Nanobody mutations against a Methanobrevibacter DUF4258 protein

The target was a DUF4258 domain-containing protein from Methanobrevibacter, possibly a single domain of it. The site lay mostly on strands bearing acidic, aromatic and aliphatic side chains, with a helical region alongside.

Target sequence: MTIRLDENNIIDFLHGCNKNQLRQTKHSNKRRKFRQILFDDICRLIIEESPINIEQEGSKKFDLTYDYNEEYNIYIVLAIKDKFINIVTQYIINK

Starting nanobody, the first template: QVQLQESGGGLVQPGGSLRLSCAASGTTDGFLHMGWYRQAPGKERELVASIFDNGDTEYAESVEGRFTISRDNVKNTLYLQMNSLKPEDTAMYYCRDRVTRSWGQGTQVTVSS

The predicted pose of the binder on its target:
Amino acid sequence: MTIRLDENNIIDFLHGCNKNQLRQTKHSNKRRKFRQILFDDICRLIIEESPINIEQEGSKKFDLTYDYNEEYNIYIVLAIKDKFINIVTQYIINK
Amino acid sequence: QVQLQESGGGLVQPGGSLRLSCAASGTTDGFLHMGWYRQAPGKERELVASIFDNGDTEYAESVEGRFTISRDNVKNTLYLQMNSLKPEDTAMYYCRDRVTRSWGQGTQVTVSS
Repeated sequence: MTIRLDENNIIDFLHGCNKNQLRQTKHSNKRRKFRQILFDDICRLIIEESPINIEQEGSKKFDLTYDYNEEYNIYIVLAIKDKFINIVTQYIINK
Repeated sequence: QVQLQESGGGLVQPGGSLRLSCAASGTTDGFLHMGWYRQAPGKERELVASIFDNGDTEYAESVEGRFTISRDNVKNTLYLQMNSLKPEDTAMYYCRDRVTRSWGQGTQVTVSS
């Protein structure tokens, strides 16, 4: 049963998911940032942590910012499609 | 800490074209995930188009095929090319940096016969 997701319920929804529902989608782009984040850390943030900022981008897309460590925040764009949570992109952001 | 300045708005007849610009300054982590929004009087602000740093774009259904978002990473400038303008496109148009959550001041687009 899929409920209508919004900024008020998305975190509870994500915390109820498991890691095998998370997919990192392949970006169709000509360059990538050389700084990389481990997929396990991205999954941990999404499933176990609460973002410091949430913005809904449409019925199925959410922009989330997480406090990651002393130096960085992580900005993640998610797209919810069927039973999967697609990680559209992520950026490492200096504090 | 990102500063955004829009320009290029104005009065245009239906079927006409305008190009909006948004100059970004002020941060090393800005200009990653950018968007154009619009708000007509008495209506909610809505996303018109967005673009990632890699150039991937998304558009609202109401403007798909008519508007083109683009970016110049050297000048840190965001563009919105608006073609085949309709009266319902009349609104204040805002540039936004979605990562820093910063807004520009807006530029008015008025489409009238």

All structures and outcomes were computed, with each effect resting on a model's assessment of the interface rather than a measurement. Residues are numbered sequentially along each chain, not by an antibody scheme. Each candidate was made from, and compared with, the template, meaning the best design at that point.

The first candidate was L32W in CDR1, where leucine packed on target Y91 and hydrogen-bonded to it through the backbone. When L32W was introduced, predicted binding declined sharply. Tryptophan still lay against Y91, but the backbone bond disappeared, as did the packing of binder H33 on target Y75. The larger ring may have unsettled its neighbours in this setting.

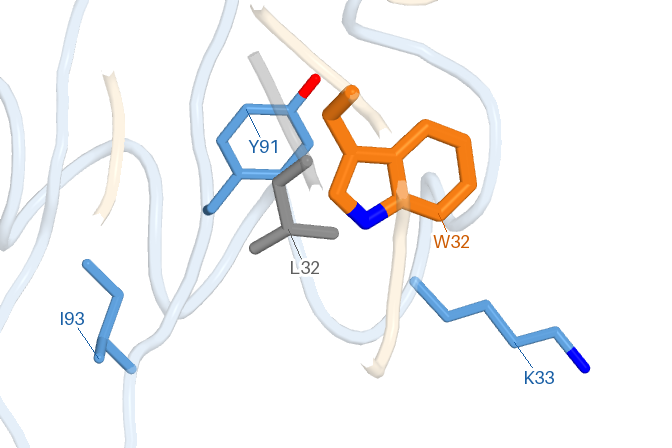
L32W near target K33, Y91 and I93, with the old side chain gray, the new one orange and target residues blue. These views use one predicted model apiece and draw its polar contacts as dashes; the discussion ignores those that don't recur across predictions.

Next came H33Y+E58A+R98H+V99F, spanning all three CDRs. Binder H33 had touched target Y75, E58 had paired with target K61, R98 with target E57 and D63, and V99 had packed on target Y75 and I93. This variant was predicted to bind far less tightly than the template. The model could not place it reliably. Removing salt bridges while enlarging packed side chains may have been too much, though no single mutation could be blamed.

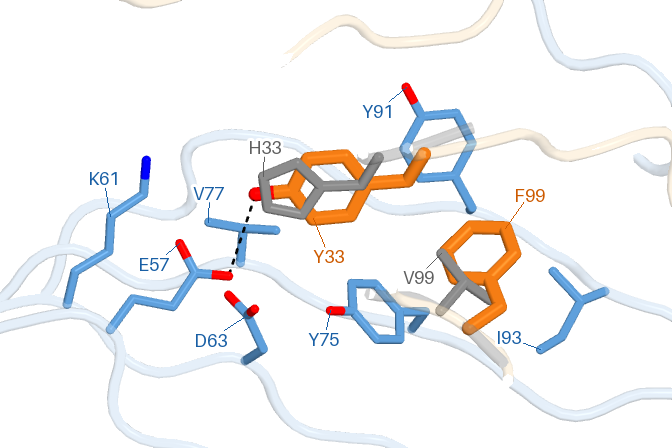
H33Y and V99F among target E57, D63, Y75, Y91 and I93.

R98K changed only the CDR3 arginine that rested on target E57 and formed salt bridges with E57 and D63. For predicted binding, R98K was beneficial, and it became the template. Lysine kept both partners and added target E55, while binder Y37 gained a hydrogen bond to E57. A compact amine probably fitted among these carboxylates better than a broad guanidinium group.

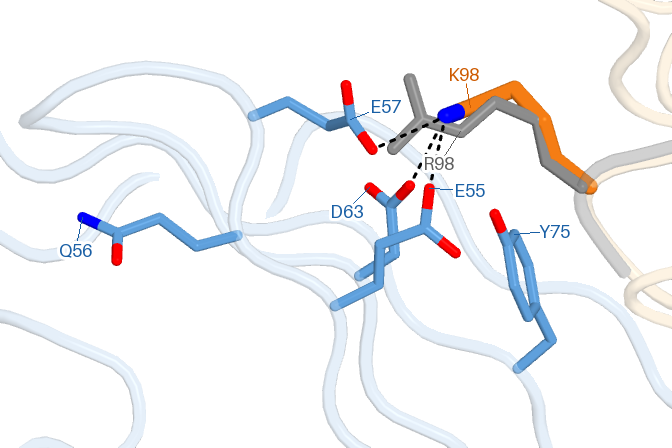
R98K beside target E55, E57 and D63.

D29K+L32N altered CDR1, where D29 now only grazed target R32 and L32 held target Y91. The change hurt predicted binding badly. The nanobody shifted, K29 found no stable partner, and N32 scarcely reached Y91. Losing a hydrophobic side chain beside that ring was a plausible cause, although the charge reversal could also have contributed.

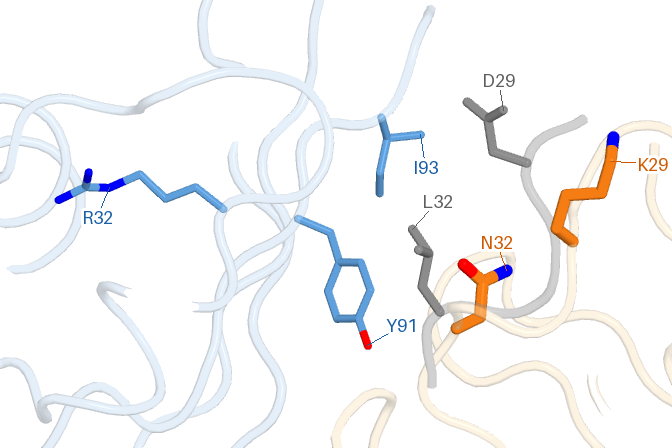
L32N and D29K near target R32, Y91 and I93.

In D29L+L32S+D53I+D56R, binder D29 and D56 had been marginal contacts, whereas L32 and CDR2 residue D53 each packed on and hydrogen-bonded to target Y91. Placed in the template, the set shifted modelled binding very unfavorably. No dependable arrangement of the complex emerged. Disturbing the hold on Y91 from both loops may have been responsible.

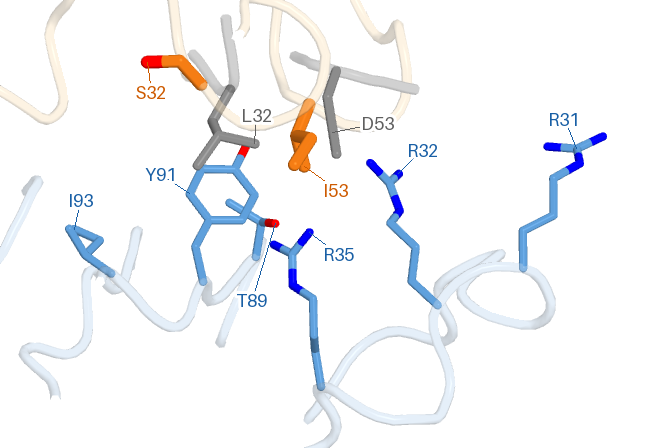
D53I and L32S near target R31, R35, T89 and Y91.

H33F+K98Y replaced the histidine that packed on and hydrogen-bonded to target Y75 and the lysine that bridged target E55, E57 and D63. When the pair was introduced, predicted binding fell steeply. The binder's position was too uncertain to assign contacts. Phenylalanine cannot make histidine's side-chain hydrogen bonds and tyrosine lacks lysine's charge, so either loss could have mattered.

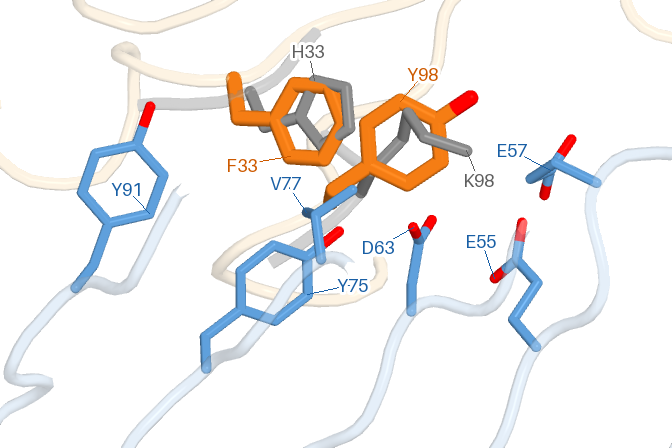
K98Y and H33F laid onto the earlier design's pose, near target E55, E57, D63 and Y75.

D53E+R101T lengthened the aspartate on target Y91 and shortened the CDR3 arginine that lay against target N53 and hydrogen-bonded to it. The variant was expected to bind less tightly than the template. E53 preserved the Y91 contacts, but T101 hardly reached N53, and binder Y37 lost its bond to target E57. Threonine's short reach seemed the likelier cause, though it was not tested alone.

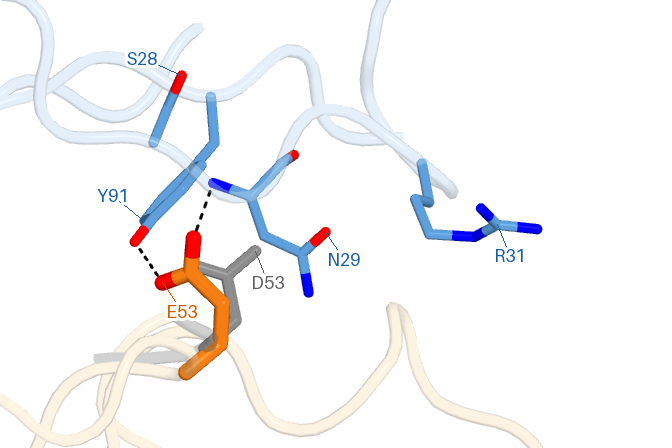
D53E beside target R31 and Y91.

N54F+E58N lay in CDR2. Binder N54 only brushed target H27 and R31, while E58 packed on target K61 and formed a salt bridge with it. For computed binding, the pair was beneficial, and both mutations were carried forward. F54 packed on target H27 and T89, binder N58 and S50 hydrogen-bonded to target E57, and binder D53 paired with target R31. The ring probably covered underused surface, and a neutral amide may have suited E57 better than another acid. Their separate shares were unknown.

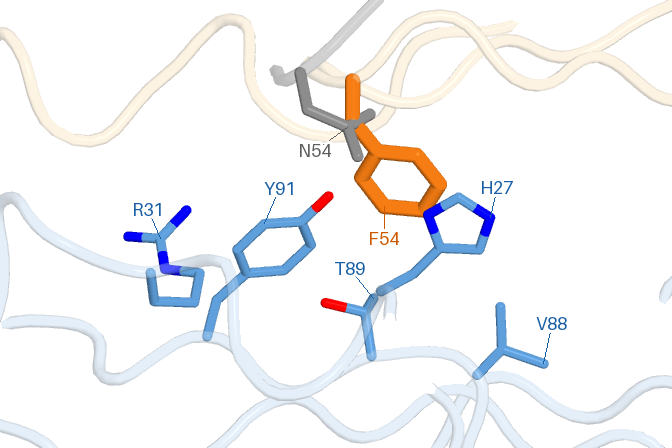
N54F near target H27, R31, V88 and T89.

K98R restored arginine where lysine bridged target E55, E57 and D63 and packed on E57. The change hurt predicted binding. Arginine made the same contacts, so these did not explain the loss, but the result agreed with the earlier preference for lysine.

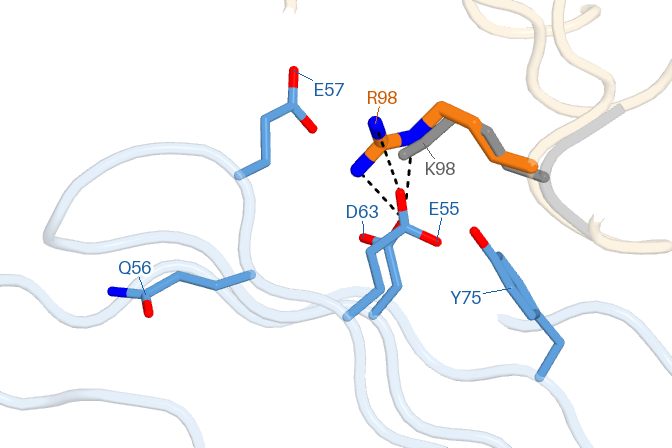
K98R beside target E55, E57 and D63.

L32I+H33Y+S50V+F52P touched CDR1 and CDR2. Binder L32 had engaged target Y91, H33 target E57 and Y75, S50 target E57, and F52 target V77, V88 and T89. In the template, these mutations shifted predicted binding unfavorably. Y33 packed broadly and I32 stayed on Y91 without the backbone bond, but V50 and P52 made only glancing contact. Binder F54 and N58 also lost their interactions, suggesting that a disrupted CDR2 outweighed anything tyrosine added.

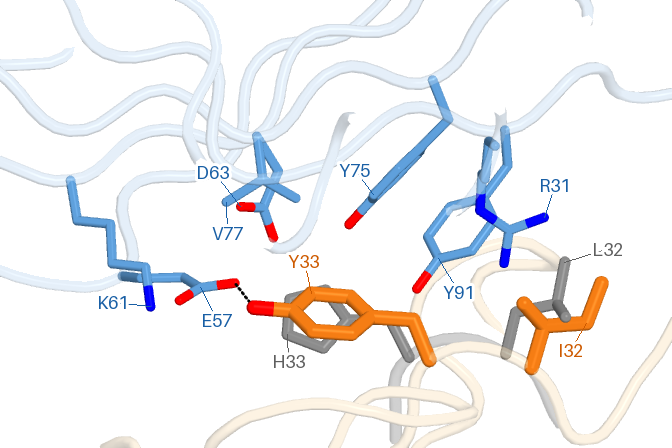
H33Y and L32I near target E57, Y75, V77 and Y91.

In D29N+D53G+D56E+N58D, binder D29 and D56 had contributed little contact, D53 had held target R31 and Y91, and N58 had bonded to target E57. When the set was introduced, modelled binding declined. N29 engaged target I93 and N94, and E56 reached target H27. However, G53 gave up the R31 salt bridge and most contact with Y91, while D58 paired with target K61 but put negative charge beside E57. The peripheral gains apparently could not offset these costs.

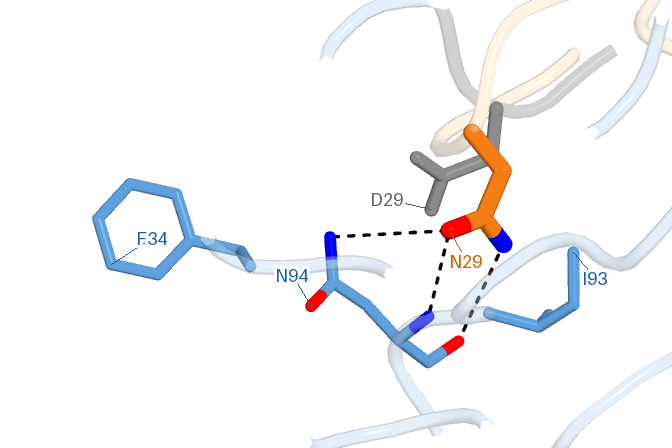
D29N beside target F34, I93 and N94.

D29E+L32W enlarged the aspartate that skimmed target F34 and N94 and the leucine on target Y91. This variant was predicted to bind less tightly than the template. E29 hydrogen-bonded to N94, and W32 kept both the packing and the backbone bond to Y91. Binder D53 and K98 lost their packing on target Y91 and E57, respectively, so the added bulk may have nudged other contacts apart.

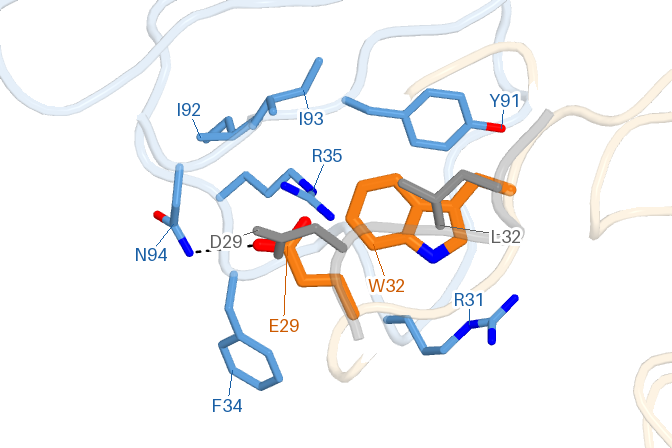
L32W and D29E near target F34, Y91, I93 and N94.

F52R replaced the CDR2 ring lying on target V77, V88 and T89. For predicted binding, F52R was harmful. Of those partners arginine retained only T89, and it brought positive charge close to target K61. Binder F54 also came off T89. This largely nonpolar patch seemed a poor home for a cation.

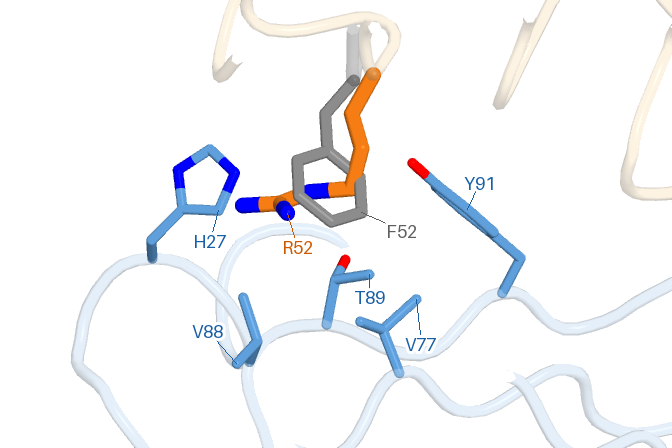
F52R near target V77, V88, T89 and Y91.

L32W+F52L+R96K+T100R ranged across the CDRs. Binder L32 had held target Y91, F52 had covered target V77, V88 and T89, R96 had paired with target E55, and T100 had no consistent partner. The change helped predicted binding and became the template. W32 packed on Y91 without the backbone bond, L52 packed on T89 and Y91, K96 kept the E55 salt bridge, and R100 remained unengaged. Since tryptophan had appeared in two poorer candidates, its effect may have depended on context, perhaps on the smaller residue at 52. No mutation could be credited individually.

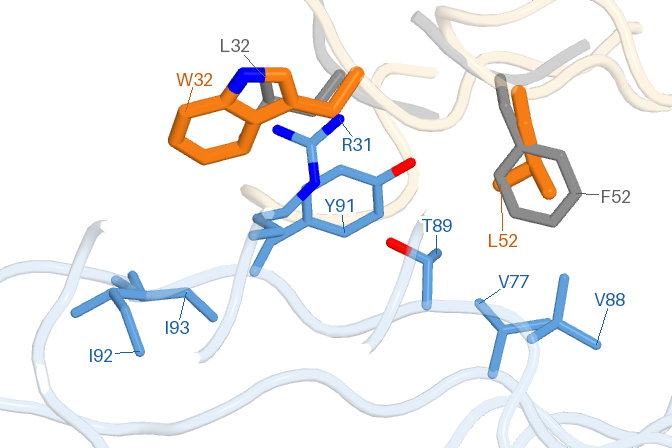
F52L and L32W near target V77, V88, T89 and Y91.

W32Y+K98R exchanged the tryptophan on target Y91 and the lysine among target E55, E57 and D63. Placed in the template, the pair shifted computed binding very unfavorably. Y32 stayed on Y91, restored the backbone bond and hydrogen-bonded to target R35, while R98 kept the salt bridges. Binder N58 lost its bond to E57, and binder Y37 its packing on E55. The contacts hardly explained so large a drop, though arginine at 98 had already fared worse than lysine.

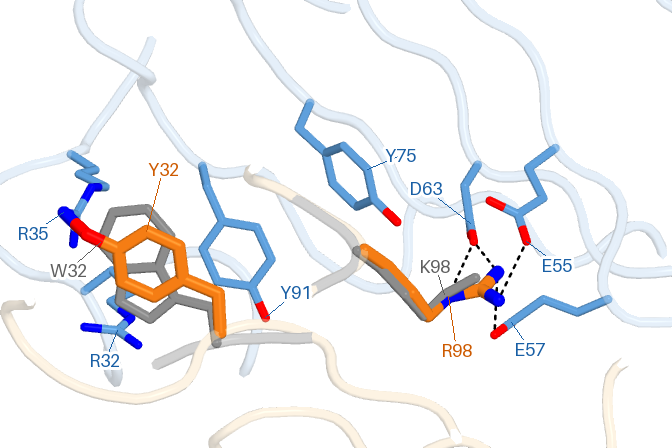
K98R and W32Y near target R35, E55, E57, D63 and Y91.

H33D replaced the CDR1 histidine that hydrogen-bonded to target E57 and Y75 and packed on Y75. When it was introduced, predicted binding declined sharply. Aspartate engaged target Y91 instead, binder D53 lost its salt bridge with target R31, and binder L52 and F54 lost packing on target Y91 and T89, respectively. A carboxylate was probably unwelcome near E57 and too short to cover Y75.

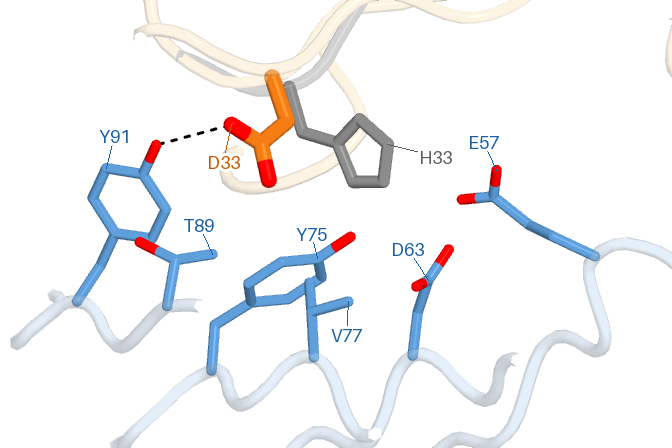
H33D among target E57, D63, Y75 and Y91.

The best design overall carried L32W+F52L+N54F+E58N+R96K+R98K+T100R. It was predicted to bind far better than the starting nanobody, with a confidently modelled interface.

Final sequence: QVQLQESGGGLVQPGGSLRLSCAASGTTDGFWHMGWYRQAPGKERELVASILDFGDTNYAESVEGRFTISRDNVKNTLYLQMNSLKPEDTAMYYCKDKVRRSWGQGTQVTVSS

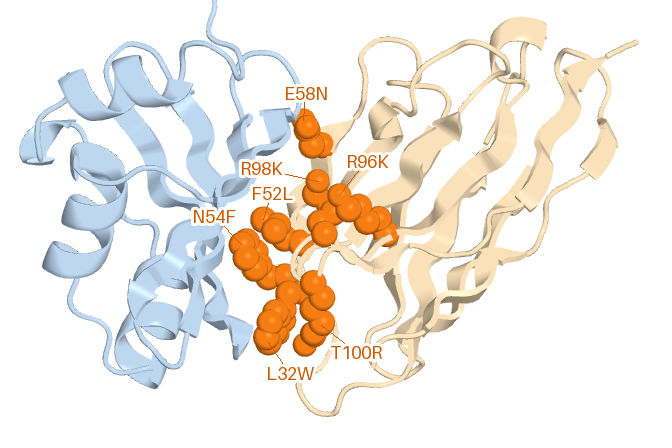
The final complex, with the target pale blue, the binder pale orange and side chains that differ from the start as orange spheres.

Taken together, the predictions favored positive charge and hydrogen-bond donors facing the target's acidic E55, E57 and D63. Lysine at binder position 98 had the clearest support, beating arginine in both directions of the swap. Binder K96 and Y37 also engaged E55, while H33, S50 and N58 bonded to E57, with H33 also covering target Y75.

Around target Y91, T89 and H27, the predictions favored hydrophobic side chains: leucine or, in the final context, tryptophan at binder position 32, phenylalanine or leucine at 52, and phenylalanine at 54. Binder D53 linked target Y91 and R31, V99 packed on target Y75, Y91 and I93, and the long R101 reached target N53.

The predictions argued against aspartate at binder position 33 and arginine at 52. Less directly, because other mutations came with them, they disfavored small polar residues at 32, glycine or isoleucine at 53, an acid at 58 and loss of the charge at 98. New contacts from position 29 did not rescue candidates that disturbed the central ones.